# Reading the interface between SixA and a minibinder

The surface covered here belongs to the phosphohistidine phosphatase SixA from Pseudoalteromonas. It includes a pocket lined with arginine and histidine, an acidic rim, and a hydrophobic patch with polar edges. A 93-residue helical minibinder lays its first helix along the patch, while the loop after its second helix meets the pocket and rim.

Target sequence: MKKIFIMRHGQASPMCADDANRTLTSSGISEVNVMSEWLATRVSIDAVLVSPYVRAQQTLKLVKKNQKNIKLEQISTDFIPEANSTDSCDFLQALIALHPENNNWLVVAHMPLVSYLVGELCPEQMPIFDTAAIACIEYDDNDGLGELVGLKSLSRI

Starting binder: HLSEAERRFERHARLARLFIRQLREIVEEYGLNDEEIEALLAQQIERYFDHPAVLRDFARVVRAIAPDLENPEERELAERFVRAVEALGIDVN

Folding the sequences together gives this model.
């Protein structure tokens, strides 16, 4: 039994043409810090997949302040906003299978992709994510299926 | 048996139904008038959508499914959502 945590990046500057370089706002930083502290009380993350977009990278940097056991960090375009969730899920599941020693996985990505990725892993589930929200999945790597066991956000901590 | 395009449409359609139902529930709970509904739509777009091209593709699906929604209030909200996306300068057609 493995755990998969799917996190939407923190609040970022408004939509603009230079989308990949949009940065977290001060409120986005604050909400990620709160969620990062909460995450550290629940789990020691040992592997991360993250979007190359600046707002996702900044989110991960803040999360890493409270995580000391990350052994694998993979940046992938399978987690950008336009990515196909089937491809994102395939990449994640393949990497889990290649690293049986890693048990606690974090994905940092974007809406709506994070909702669809939960749906790929957990049939019949499609939660809507606030910024910095974290979906918690218990994953059986023998059958490739997950159970959504929580969705945490600032309004629900 | 489903093509890649059909699977992508189905994902957007599933999220769209959940999203529109959530909007209807807010409108009903707070008894929102037309001006308050317009403010809600703008807020929800900004809150939940990170990329203009993805928002455009999602809105095209919302427009496509709107006639088939059984609840007439949800049909109206879906149409208003599409207009709110167009008001941002995004071509949904």

All structures and binding changes here are computed predictions, not lab measurements. Each candidate adds mutations to the baseline, the best design so far, and is discarded unless it improves on it.

## The pocket loop and the first helix

How would R47N with H51V change the interaction with the target?

Result: It likely wouldn't change it, according to the prediction. Binder position 47 loses its salt bridge to target D130 but keeps a backbone hydrogen bond to target R8. Valine at 51 touches target P81 but cannot hydrogen-bond to E82. Neither lost bond seems essential, though the mutations could offset each other.

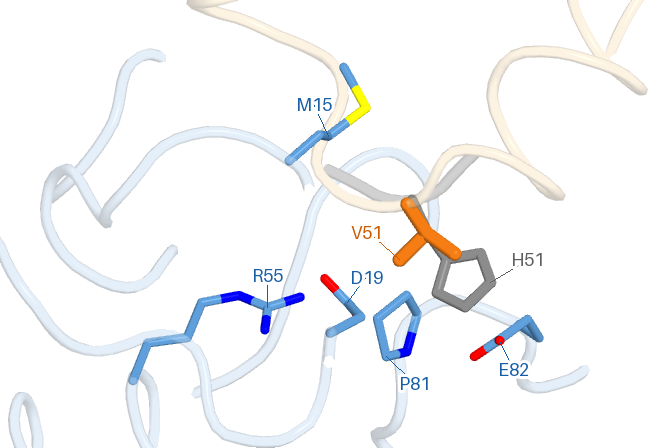
H51V beside target D19, P81 and E82, with the old side chain gray, the new one orange and target residues blue. These views use one predicted model apiece and draw its polar contacts as dashes; the description keeps to bonds found in a majority of the models.

Do H12I and L15R leave binding better or worse than the baseline?

Result: Worse, by prediction. Isoleucine still rests on target Y116 but loses histidine's hydrogen bond to it. Arginine keeps leucine's contacts with target Y116 and M126, but placing a charge on this greasy surface is plausibly costly.

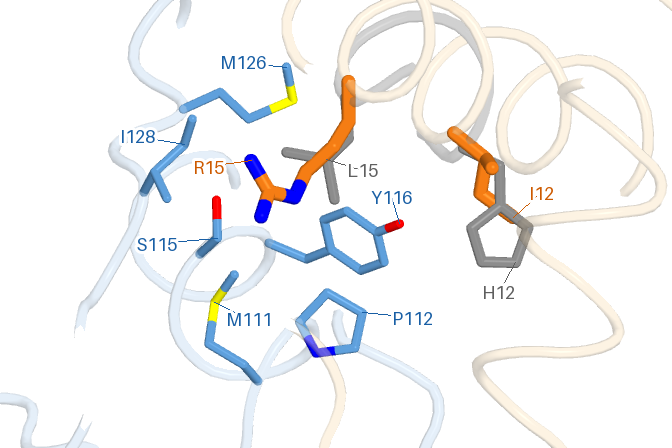
L15R and H12I near target S115, Y116 and M126.

What is the binding outcome of R14Y, D50K and H51M?

Result: Severely impaired binding is predicted, and the binder cannot be placed reliably. In the baseline, binder D50 forms a salt bridge with target R8 and a hydrogen bond with H9. Lysine would bring positive charge into this already basic pocket, a likely problem, though the other mutations may contribute.

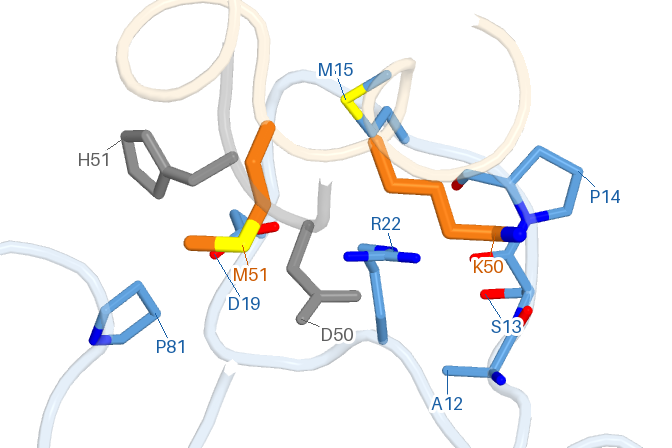
D50K and H51M, laid onto the earlier design's pose, near target M15, D19 and R22.

Is there any binding benefit from E4L, Q22L and D50N?

Result: None. The set is a large predicted liability, with no dependable pose. Leucine cannot reproduce binder E4's hydrogen bond to target N84, while binder Q22 only grazes the target to begin with. Asparagine keeps aspartate's shape without its charge, suggesting, though not proving, that the pocket needs an anion.

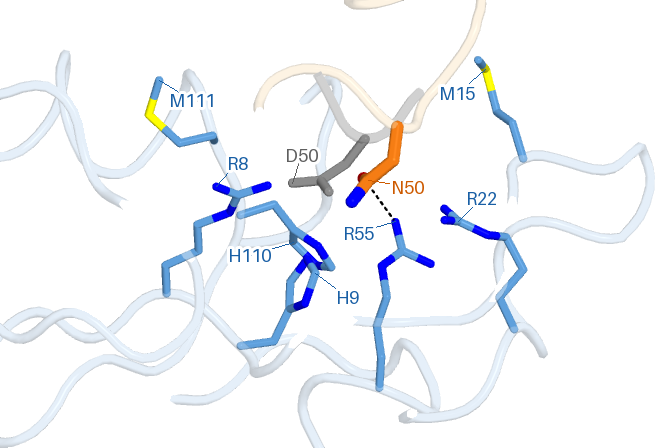
D50N among target R8, H9, R22, R55 and H110.

How would R14L, Y48D and H51E alter the interaction?

Result: They would be expected to weaken it greatly. No trustworthy pose emerges, so the clues come from the baseline. There, binder Y48 lies against target I128 and F129 and hydrogen-bonds to D130, while binder H51 sits by target D19 and E82. Both new carboxylates would face acidic neighbours and may be repelled.

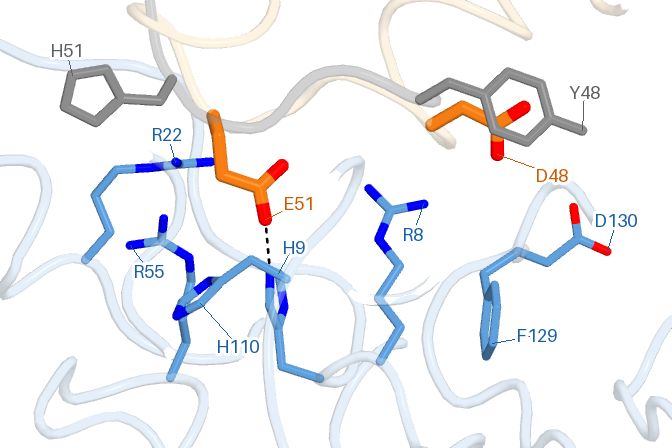
H51E and Y48D, with target R8, R22, F129 and D130.

Is binding better or worse with R11M and Y48N?

Result: Worse, as modelled. Binder R11 hydrogen-bonds to target N84, S85 and T86 and pairs with E120, whereas methionine offers only packing against target Y116 and M126. Asparagine at 48 scarcely reaches the surface that tyrosine covers. Either loss could explain the decline.

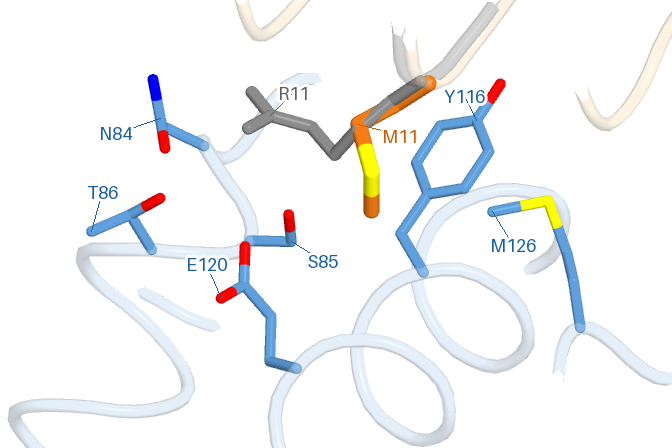
R11M near target N84, S85, T86, Y116 and E120.

What do H51N and L69I do to binding?

Result: Predicted binding improves greatly, and this candidate becomes the baseline. Histidine at 51 hydrogen-bonds to target E82, while asparagine bonds to D19 as well, its neutral amide apparently suiting the acidic rim. Binder D50 also gains a salt bridge to target R55. Position 69 makes no lasting target contact, so H51N is the likelier cause, though it is not tested alone.

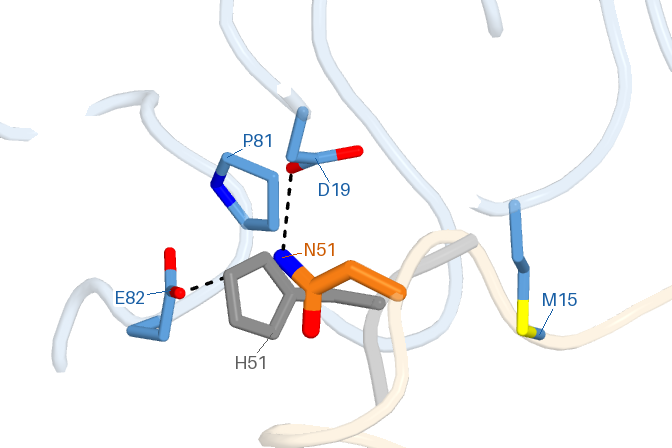
H51N beside target M15, D19, P81 and E82.

## The polar edge of the hydrophobic patch

Does binding benefit from H12V, R14E and L18F?

Result: No, they are a major predicted liability. In this baseline, binder R14 forms a salt bridge with target E124 and hydrogen-bonds to its backbone. Glutamate loses these links and may be repelled. Valine at 12 still meets target Y116, but phenylalanine at 18 only brushes target M126, where leucine packs.

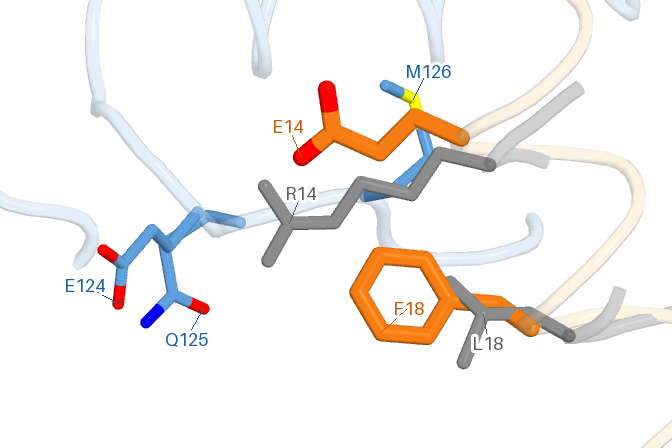
R14E and L18F beside target E124, Q125 and M126.

How would R8M with F19Y affect the interaction?

Result: It would weaken it, according to the prediction. Binder position 8 is marginal to the interface with either residue, and tyrosine at 19 loosens phenylalanine's contact with target I128. The salt bridge from binder D50 to target R55 also disappears, so some harm may be indirect.

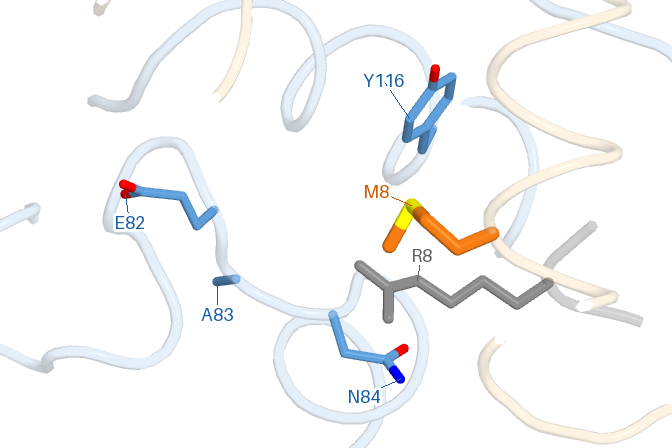
Binder mutation R8M near target A83, N84 and Y116.

With R11K and R14P, does the binder hold the target more or less tightly than the baseline does?

Result: Far less tightly, by prediction. Lysine keeps the salt bridge to target E120 but loses arginine's hydrogen bonds to S85 and T86, so charge alone may not suffice. Proline gives up the links to target E124 and probably strains the binder's first helix.

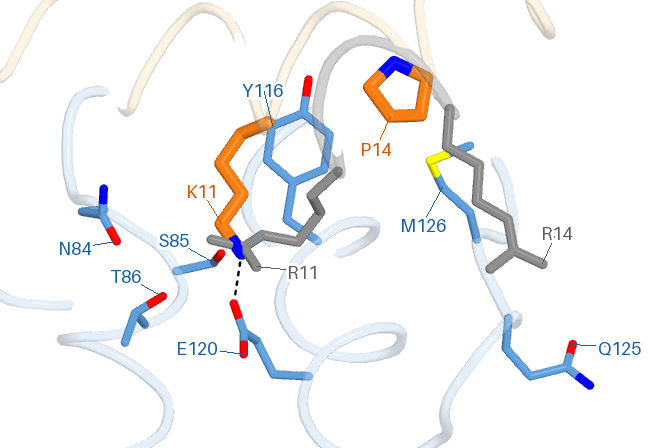
R11K and R14P with target S85, T86, E120 and M126.

## The margins of the interface

What is the outcome for binding of P52E, E73L and R83A?

Result: Improved binding is predicted, and all three mutations join the baseline. Glutamate at 52 has less contact with target M15 than proline does, while positions 73 and 83 have no stable target partner. Binder D50 gains a backbone-to-backbone hydrogen bond with target M111, and binder A53 settles against target E82. Removing proline may let the loop seat better, but the individual contributions are unresolved.

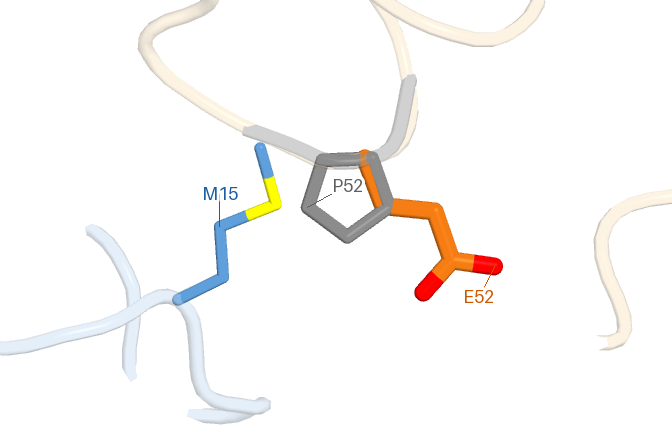
P52E next to target M15.

Is anything gained from E4P, D34G and L88M?

Result: No, they are a predicted liability. None of these positions holds a steady target contact before or after. Binder R11 loses its hydrogen bond to target T86 and its packing against E120 and M126. Proline and glycine may unsettle their helices, but the contacts show no direct cause.

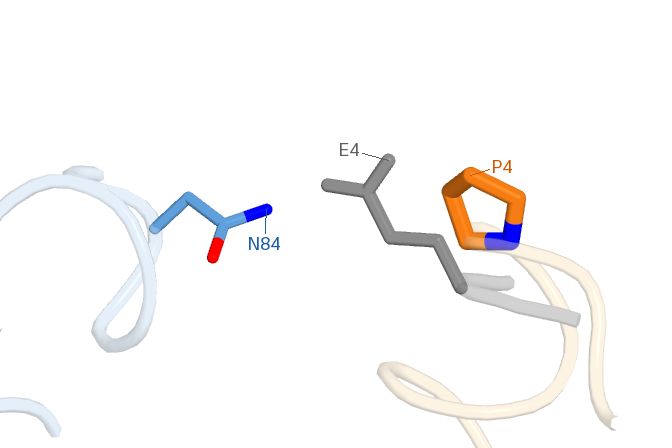
E4P with target N84.

How would E46R and A87R change the interaction?

Result: They would be expected to weaken it. Neither position engages the target consistently, before or after. Binder R11 trades its hydrogen bond to target T86 for one to N84 and loses some packing, a shift the local contacts do not explain.

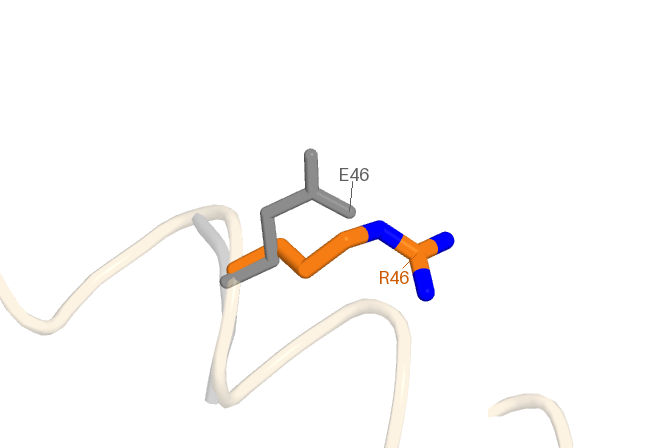
E46R, with no target residue close enough to be drawn.

## The hydrophobic patch and the flanks of the loop

Is binding better or worse after L18I and F19L?

Result: Worse, as computed. Isoleucine still meets target M126, and leucine packs against target I128, which binder F19 only skims in this baseline. However, binder L15 loses contact with target S115, and binder R11 sheds some packing. Even conservative swaps may shift how the helix sits.

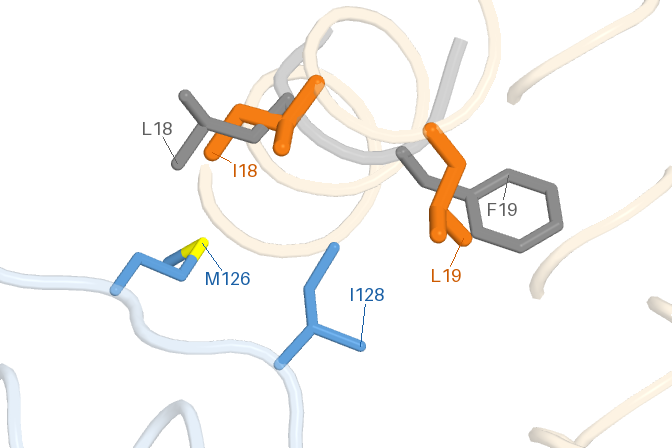
L18I and F19L beside target M126 and I128.

What happens to binding with L15V and F49Q?

Result: Predicted binding is badly impaired, leaving no reliable pose. Binder L15 spans target S115, Y116 and M126, while valine is shorter and less suited to a helix. Binder F49 has little target contact but might support the pocket loop, so either mutation could be responsible.

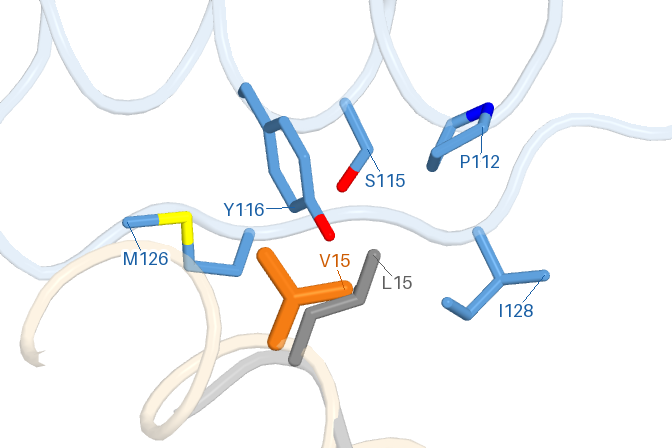
L15V among target S115, Y116, M126 and I128.

Any binding benefit from E4P, F19L and A53P?

Result: None, and the predicted penalty is large. Position 4 still lacks a stable contact, leucine at 19 meets target I128, and proline at 53 loses most of alanine's contact with target E82. Binder Y48 also slips off target F129. Proline may distort the third helix, though the other two mutations also appear in earlier candidates predicted to be weaker.

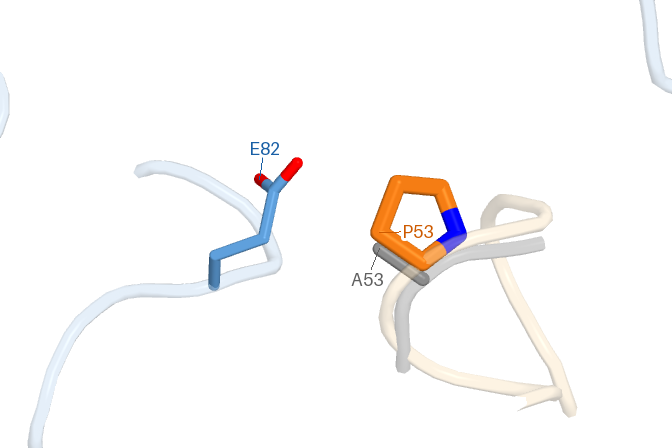
A53P beside target E82.

How would L18S with R47I change the interaction?

Result: It likely wouldn't, as predicted binding is about equal and the baseline stands. Serine gives up packing against target M126, and isoleucine loses the salt bridge to target D130 while retaining the backbone hydrogen bond to target R8. As with R47N, that salt bridge appears dispensable.

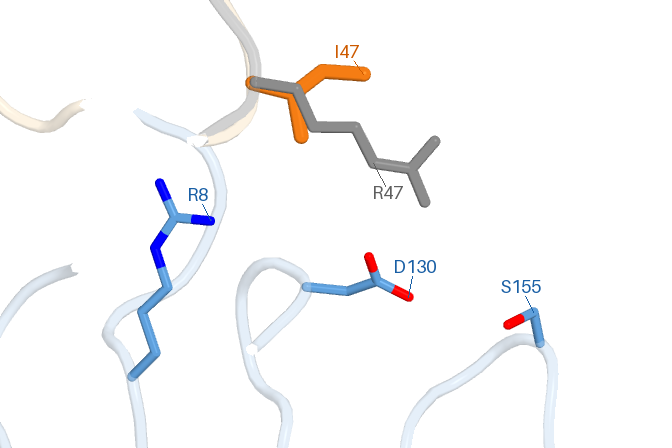
R47I near target R8, D130 and S155.

## The interface as a whole

The best design carries H51N, P52E, L69I, E73L and R83A. It has a confidently modelled interface and is predicted to bind far better than the starting binder.

Final sequence: HLSEAERRFERHARLARLFIRQLREIVEEYGLNDEEIEALLAQQIERYFDNEAVLRDFARVVRAIAPDIENPLERELAERFVAAVEALGIDVN

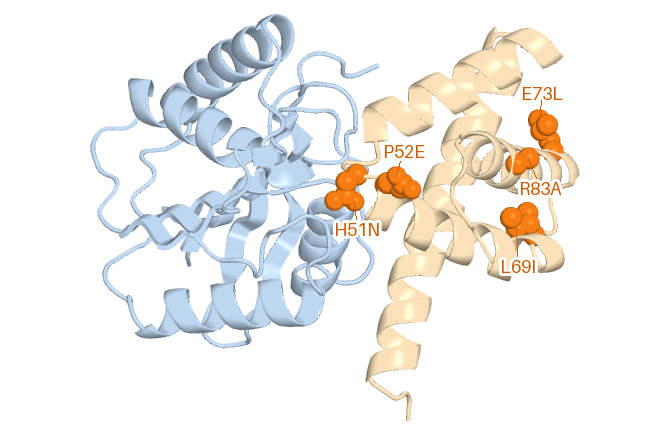
The final complex, with the target pale blue, the binder pale orange and side chains that differ from the start as orange spheres.

Because every candidate combines mutations, the lessons for single positions are inferences. In the loop, the predictions favor aspartate at binder position 50, where it pairs with target R8 and R55 and hydrogen-bonds to H9, H110 and the M111 backbone. Beside it they favor a neutral hydrogen-bond donor, asparagine at 51, linking target D19 and E82. Binder A53 and V54 add compact nonpolar contacts along that rim.

Across the hydrophobic patch, they favor leucine at binder position 15 against target Y116 and M126, and tyrosine at 48 against target I128 and F129. Arginines at binder positions 11 and 14 suit the edge, reaching target E120 and E124. The binder's side chain at 47 looks more forgiving, as perhaps does the one at 18.

The predictions argue against neutralising or reversing the charge at binder position 50, putting acids at 14, 48 or 51, charging or shortening 15, replacing the arginine at 11, and introducing proline into the helices that meet the target.